# Design review: a nanobody against a Bacillales anti-sigma factor antagonist

The target is an anti-sigma factor antagonist from Bacillales.

Target sequence: MFTFNIIRENEDNAVIYFLGDLDIEVTEMMEDEIFPSLQSFKTIDINLSNVPFVDSTGIGLLINLIETLKKDEVVITISDVAPQVKDIFEIIQLPDILGHETFK

Starting nanobody, numbered sequentially rather than by an antibody scheme: QLQLVESGGGLVQPGGSLRLSCEASGFTDDDDLFAWYRQAPGKQRELVAFIWGTYLKIYADSVKGRFTISRDNAKNTVYLQMNSLRPEDTAIYYCAKLQNTPTQGIAIYWGKGTPVTVSS

In silico complex, binder last:
């Protein structure tokens, strides 16, 4: 079962840990819980170390979250991407479109 | 069998516009992540834009404000509207479909490409 955990580093900065497969089952949680929980921060790091699998829906959900927060001028980074997920991101050239600075 | 057929490329002057089309056939899933890539002579293929469904649209910095990706689900067609074209936009443009696989993650299916030349 997919879940998340937010670690507040200070009033403006947080790390959110995603845990589980990032796929269509995450859609409601992304809209109803994750995005609302992240709106108050100025800097957010998305840690993917516990995300072993993504599909095309999961990638769409991730892109949508990042771009929506960027419109609110939030600084977003992605960290600790698992090797099999990193391979997918590289094949589709996700860093080229989100910005290489987004990926730590 | 999934098939991607690009059209709309050609020769155009700097500042001009072109609209690329990608007709897709053989859709079998609800995950509709499409992209446009391009490859200039002597360069690696680079991502230009993603579209998921008909509404989530993401662009490379080099084309933001000039290019628009869109999709007509009824026609199974993805478009790339290219405005304010520059010589550095010269490339072969490829449509791509990112298809889920149960055991391999995501596979990319490529079109054959449509050439775009921007020259005075």

All structures and effects on binding described here are computed, and none has been tested by experiment.

## 1. Positions 50 and 100

The first variant puts tyrosine in place of the binder's Phe50 and threonine in place of Asn100. Phe50, in CDR2, rests against target Ile92 and Ile97, while Asn100, in CDR3, contacts target Asp55 and hydrogen-bonds to Ser56. The pair is inferior by the score, so the starting design stays. No reliable pose emerges, and neither edit can be singled out.

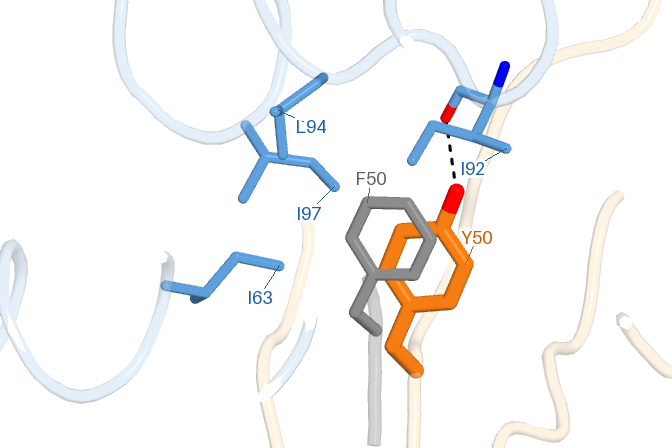
Tyrosine (orange) in place of Phe50 (gray), with target Ile63, Ile92, Leu94 and Ile97 (blue). Dashes in these pictures mark polar contacts in a single prediction; a bond that most other predictions lack is treated as absent in the text.

## 2. Position 58

Leucine goes in place of Ile58, a CDR2 residue lying against target Ile63, Glu67 and Ile97. The edit is predicted to strengthen binding and is carried forward. Leucine has the same partners, so the contacts do not explain the gain. Moving the branch one carbon farther from the backbone may fit this helical surface better.

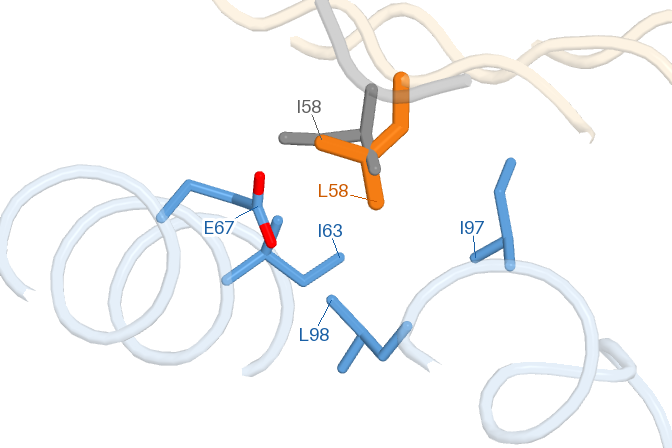
Leucine in place of Ile58, with target Ile63, Glu67, Ile97 and Leu98.

## 3. Positions 50 and 98

This variant has glycine in place of Phe50, which now contacts target Ile63, and serine in place of CDR3's Leu98, which contacts target Ile92. By the score it is far inferior to the best design so far. Its placement on the target is uncertain. Both edits remove hydrophobic bulk, a plausible cost opposite isoleucines, though their shares are unknown.

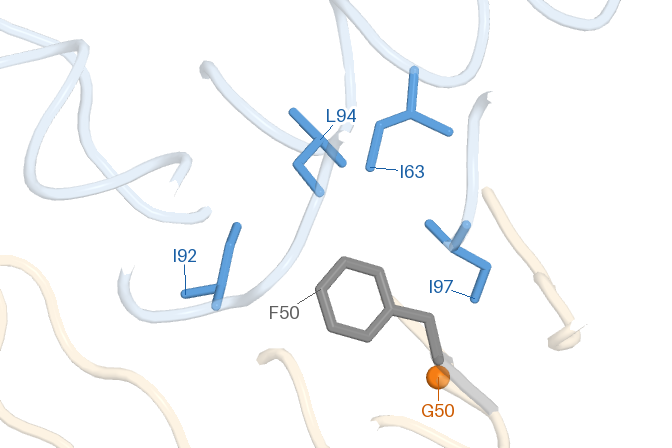
Glycine in place of Phe50, overlaid on the earlier pose, with target Ile63, Ile92 and Ile97.

## 4. Position 53

Lysine goes in place of Gly53, a CDR2 residue with no consistent target contact. The variant is superior by the score and becomes the best design so far. Lysine finds no steady partner either, but binder Leu33 gains target Ile59 and binder Trp52 gains target Leu61, while binder Leu56 loses target Gly60. The benefit is probably indirect, perhaps from a change in loop shape once the flexible glycine is gone.

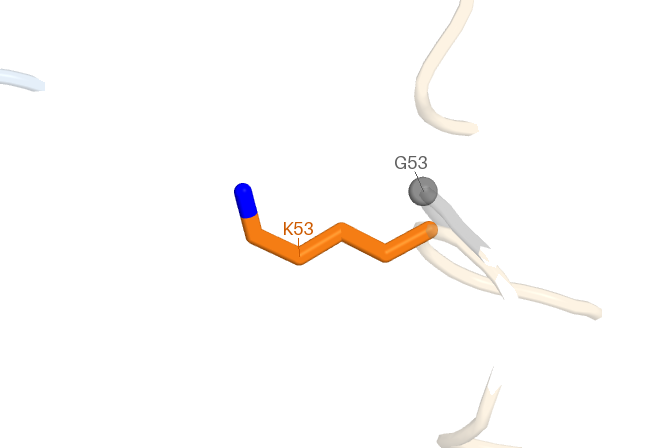
Lysine in place of Gly53, with no target residue near enough to draw.

## 5. Positions 106 and 108

CDR3 receives valine in place of Ile106 and threonine in place of Ile108. The first isoleucine meets target Asp55, Ser56, Ile59 and Ile88, and the second meets target Ile91 and Ile92. Together the edits are predicted to weaken binding greatly, and both are dropped. No dependable pose results. Shortening one side chain while making the other polar may leave the target's isoleucines poorly covered.

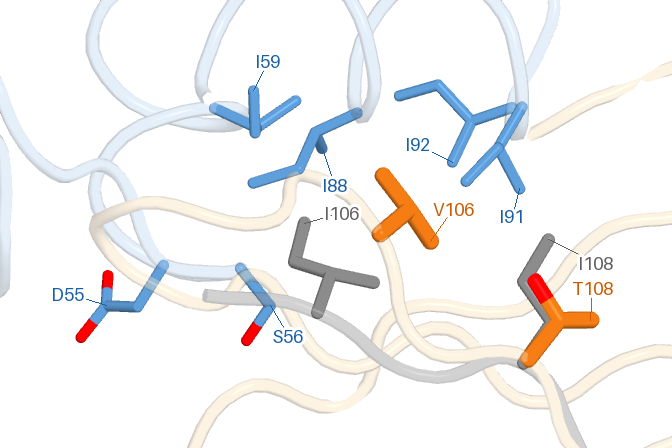
Valine in place of Ile106 and threonine in place of Ile108, overlaid on the earlier pose, with target Ile59, Ile88, Ile91 and Ile92.

## 6. Position 58

Phenylalanine is tried in place of Leu58, which sits against target Ile63, Glu67 and Ile97. The result is far inferior by the score, and leucine stays. The ring keeps only Ile97, and binder Leu33 loses target Ser56 and Ile59. A rigid aromatic group probably fits badly here and shifts the binder enough to disturb CDR1.

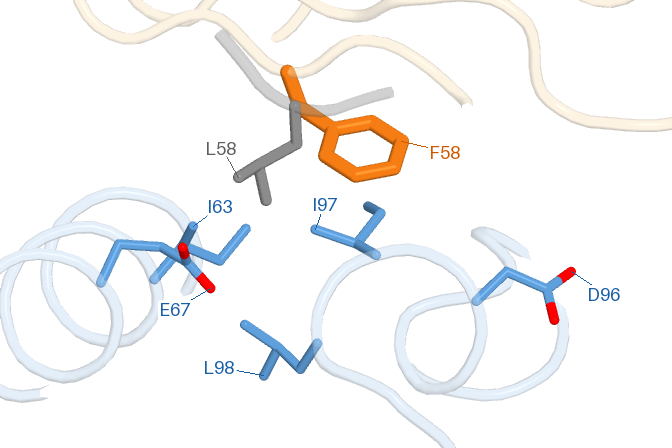
Phenylalanine in place of Leu58, with target Ile63, Glu67, Asp96 and Ile97.

## 7. Position 98

Arginine goes in place of the binder's Leu98, whose partner is target Ile92. Binding is predicted to weaken sharply, so the edit is discarded. The pose is too uncertain to give new contacts, but a long, charged side chain is likely a poor match for this nonpolar spot.

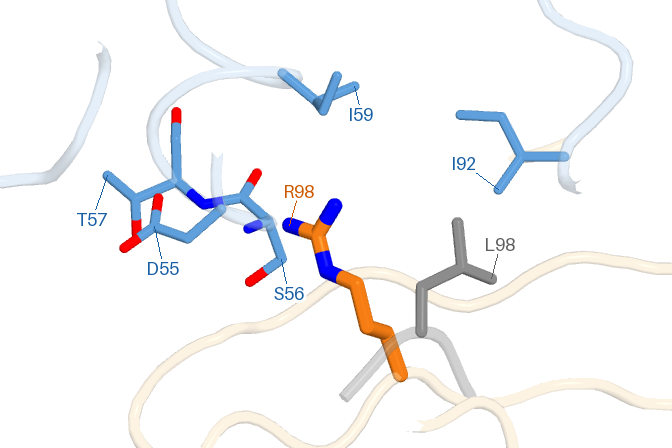
Arginine in place of binder Leu98, overlaid on the earlier pose, with target Asp55, Ser56, Ile59 and Ile92.

## 8. Positions 58 and 105

The edits are histidine in place of Leu58 and asparagine in place of Gly105. Leu58 contacts target Ile63, Glu67 and Ile97, while Gly105, in CDR3, only grazes target Phe53 through Ser56 and Ile88. The variant is far inferior by the score and is set aside. It cannot be placed with confidence. Histidine may be too polar, or the loop may need glycine's small size, and this pairing cannot distinguish the two.

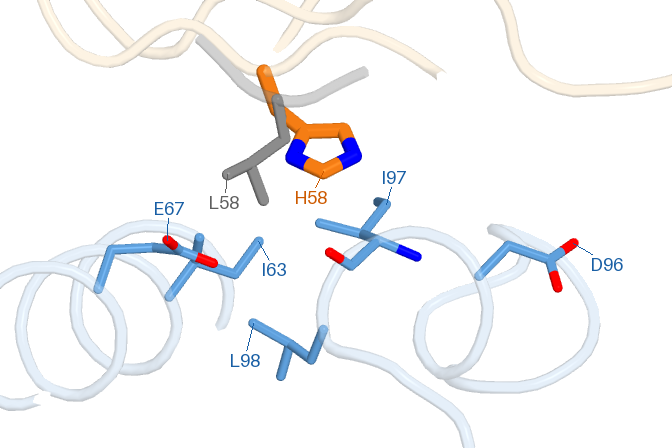
Histidine in place of Leu58, with target Ile63, Glu67, Asp96 and Ile97.

## 9. Positions 58 and 108

Phenylalanine goes in place of both Leu58, next to target Ile63, Glu67 and Ile97, and Ile108, next to target Ile91 and Ile92. The prediction is much weaker binding, and neither edit is kept. Phe108 retains its partners, whereas Phe58 meets target Asp96 and Ile97, and binder Leu33 loses target Ser56. Variant 6 suggests that Phe58 is enough to explain the loss, leaving the effect of Phe108 unknown.

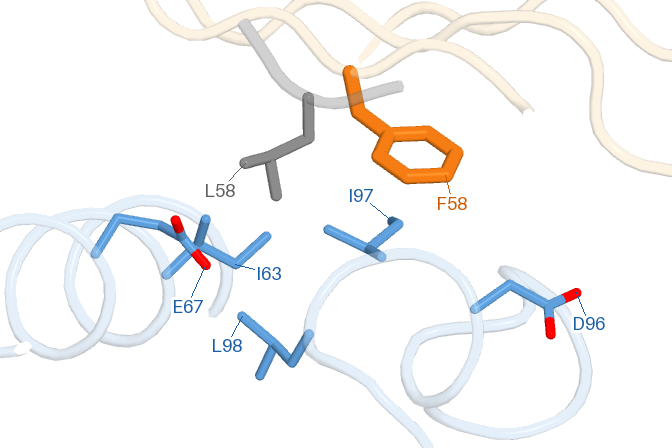
Phenylalanine in place of Leu58, with target Ile63, Glu67, Asp96 and Ile97.

## 10. Position 104

This variant has phenylalanine in place of Gln104, a CDR3 residue that brushes target Phe53 and Ile88. It is inferior by the score, so glutamine remains. The ring makes only marginal contact with Phe53. Elsewhere, binder Phe50 gains target Ile92 and binder Leu33 loses target Ser56. The added hydrophobic surface seems to find little to bury itself against.

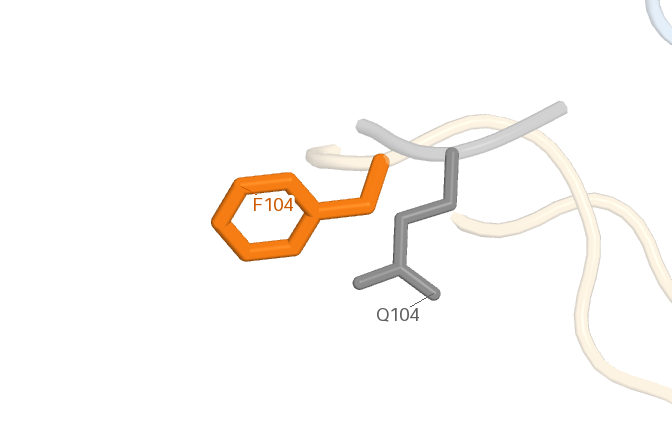
Phenylalanine in place of Gln104, with no target residue near enough to draw.

## 11. Position 108

Valine goes in place of Ile108, which lies against target Ile91 and Ile92. Predicted binding is about unchanged, and the best design so far keeps isoleucine. Valine reaches the same residues only lightly. A smaller nonpolar side chain appears tolerable, so shortening at this position alone is unlikely to explain variant 5.

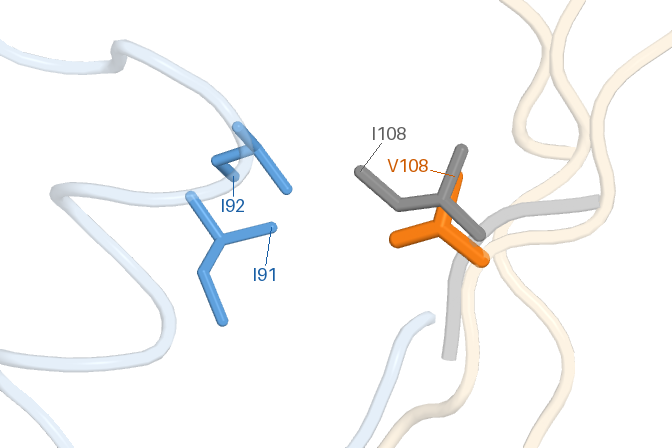
Valine in place of Ile108, with target Ile91 and Ile92.

## 12. Position 58

Lysine is tried in place of Leu58, the neighbor of target Ile63, Glu67 and Ile97. By the score the variant is far inferior, and it is dropped. Lysine forms a salt bridge with Glu67 and keeps Ile97, but gives up Ile63, and binder Leu33 loses target Ser56. The charge pair apparently cannot make up for leucine's hydrophobic fit.

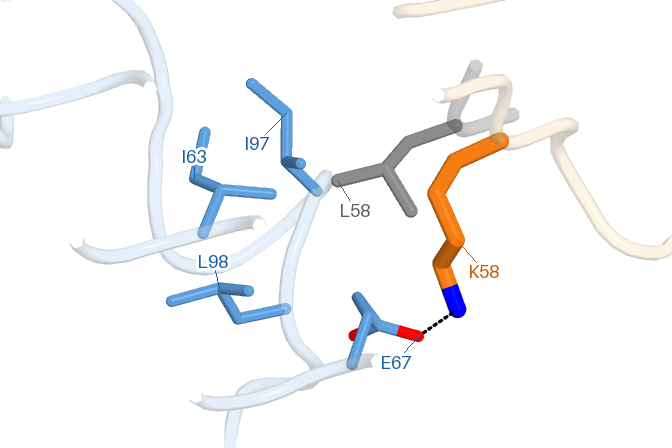
Lysine in place of Leu58, with target Ile63, Glu67, Ile97 and Leu98.

## 13. Position 52

Asparagine goes in place of Trp52, the CDR2 residue covering target Gly60, Leu61 and Asn64. The edit is predicted to weaken binding greatly and is not retained. Asparagine merely skims target Ser56 and Thr57, and binder Leu33 loses target Ile59. Having no side chain, Gly60 probably leaves a hollow on the target helix that a broad ring fills and asparagine cannot.

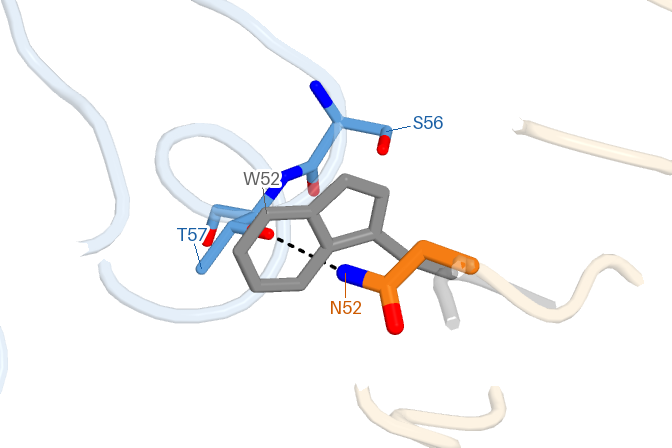
Asparagine in place of Trp52, with the old binder overlaid on the new pose beside target Ser56 and Thr57.

## 14. Positions 100 and 104

CDR3 takes aspartate in place of Asn100 and glycine in place of Gln104. Asn100 contacts target Asp55 and hydrogen-bonds to the backbone and side chain of Ser56, while Gln104 grazes target Phe53 and Ile88. The variant is superior by the score, and both edits are carried forward.

Asp100 keeps those hydrogen bonds and now also nestles against Ser56, despite the nearby negative charge of Asp55. Gly104 lightly touches target Phe53 and Val54. Aspartate may be the better hydrogen-bond acceptor, or glycine may ease the loop into position, but neither edit is tested alone.

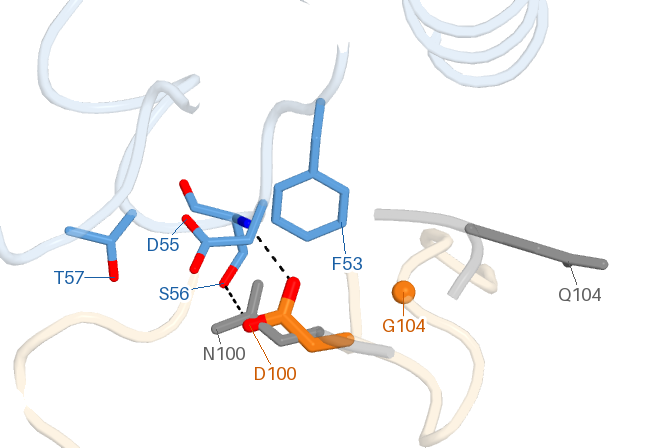
Aspartate in place of Asn100 and glycine in place of Gln104, with target Phe53, Asp55, Ser56 and Thr57.

## 15. Position 52

Isoleucine goes in place of Trp52, which still covers target Gly60, Leu61 and Asn64. The score puts this variant far below the best design so far, and tryptophan stays. Isoleucine contacts target Gly60 and Ile63 but misses Leu61 and Asn64. Taken with variant 13, this suggests that the site needs tryptophan's breadth, and that hydrophobicity alone is insufficient.

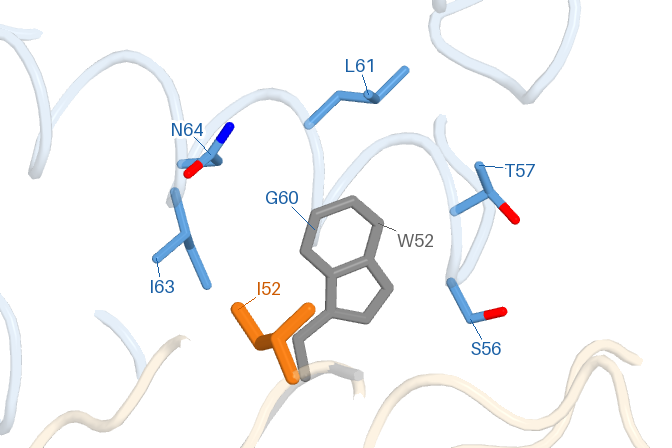
Isoleucine in place of Trp52, with target Gly60, Leu61, Ile63 and Asn64.

## 16. Position 106

Leucine is tried in place of Ile106, which at this stage meets target Asp55, Ile59 and Ile88. The two designs are roughly level by the score, and isoleucine is retained. Leucine contacts target Ser56 and Ile88. Either isomer seems adequate, perhaps because both supply similar nonpolar bulk against Ile88.

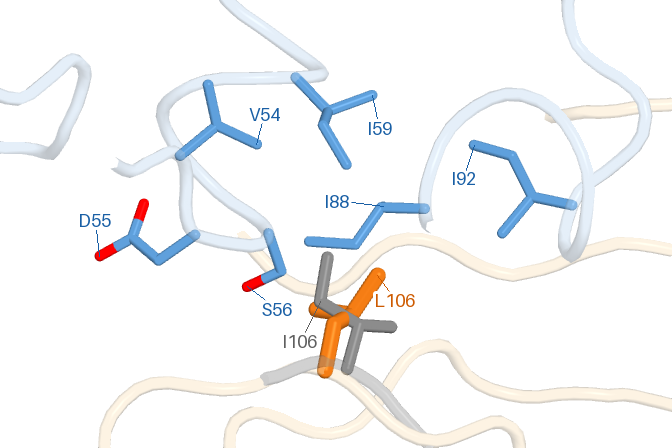
Leucine in place of Ile106, with target Asp55, Ser56, Ile59 and Ile88.

## 17. Positions 31 and 33

CDR1 receives serine in place of Asp31, which brushes target Ile24 and Thr57, and proline in place of Leu33, which rests on target Ser56 and Ile59. The pair is predicted to strengthen binding and joins the best design so far.

Ser31 grazes Thr57, Pro33 keeps only Ser56, and binder Asp100 no longer presses against target Asp55. These sparser contacts do not readily explain the gain. Removing a negative charge may help against an acidic target, or proline may steady the loop, but the credit cannot be divided.

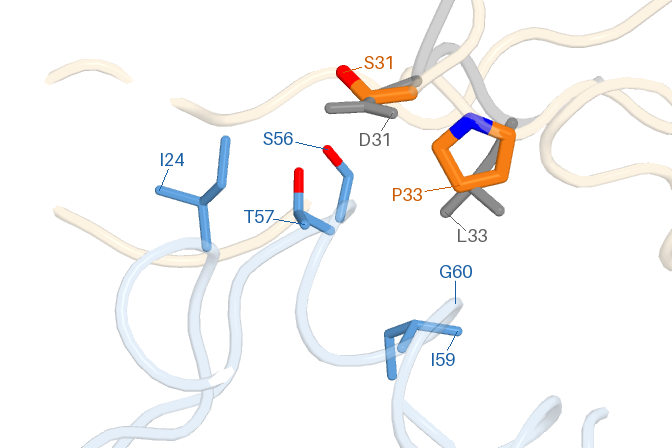
Proline in place of Leu33 and serine in place of Asp31, with target Ile24, Ser56, Thr57 and Ile59.

## 18. Position 50

Valine goes in place of Phe50, which contacts target Ile63. The variant is inferior by the score and is not kept. Valine has no consistent partner. Binder Trp52 leaves target Leu61 and Asn64 for Ile59 and a hydrogen bond to the Ser56 backbone, while binder Leu56 trades target Glu67 for Gly60. The phenyl ring may therefore both reach the target and hold its CDR2 neighbors in position.

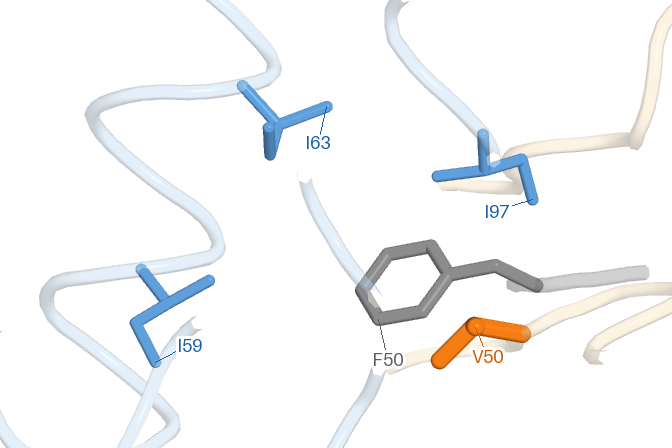
Valine in place of Phe50, with target Ile59, Ile63 and Ile97.

## 19. Positions 56 and 58

CDR2 takes arginine in place of Leu56 and phenylalanine in place of Leu58. Leu56 lies along target Ile63, Asn64 and Glu67, and Leu58 meets target Ile63, Glu67, Ile97 and Leu98. Binding is predicted to weaken greatly, so both leucines stay.

Arginine only skims Asn64 and Glu67, and Phe58 sits against target Asp96 and Ile97. Binder Phe50 loses target Ile63, and binder Trp52 loses target Leu61 and Asn64. Phe58 is costly by itself, so arginine's contribution is unresolved.

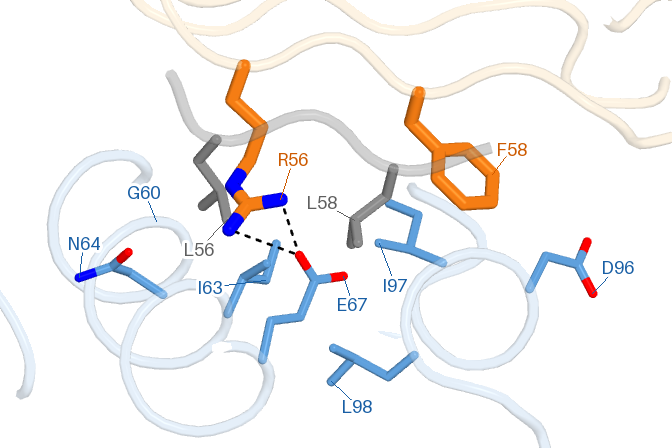
Phenylalanine in place of Leu58 and arginine in place of Leu56, with target Ile63, Asn64, Glu67, Asp96 and Ile97.

## The final design and what the target wants

The best design overall is variant 17: QLQLVESGGGLVQPGGSLRLSCEASGFTDDSDPFAWYRQAPGKQRELVAFIWKTYLKLYADSVKGRFTISRDNAKNTVYLQMNSLRPEDTAIYYCAKLQDTPTGGIAIYWGKGTPVTVSS

It carries Ser31, Pro33, Lys53, Leu58, Asp100 and Gly104. It is far superior to the start by the score, and its interface is predicted with confidence.

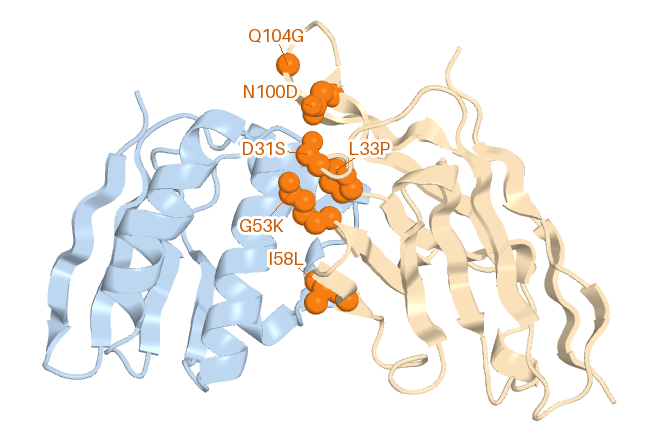
The final complex, with the target pale blue, the binder pale orange and side chains that differ from the start as orange spheres.

The predictions favor a closely fitted hydrophobic CDR2. That means a broad tryptophan at binder position 52 over target Gly60, phenylalanine at 50 against target Ile63, and leucine at 58 spanning target Ile63 and Ile97. Binder Leu56 extends this surface, though it is never edited alone.

In CDR3 they favor aliphatic side chains at 98, 106 and 108, facing target Ile88, Ile91 and Ile92, with leucine tolerated at 106 and valine at 108. Position 100 supplies a compact hydrogen-bond acceptor for target Ser56. The binder's framework residues Tyr37, Arg45 and Leu47 add modeled hydrogen bonds around target Ile92 and Gln93 and remain unedited. Loop edits can also help without adding direct contacts, as Lys53 and the Ser31 and Pro33 pair suggest.

The predictions disfavor phenylalanine or lysine at binder position 58, smaller side chains at 50 and 52, arginine at 98 and phenylalanine at 104. Above all, they argue against trading a well-fitted nonpolar contact for a polar or charged one, even when a salt bridge is available.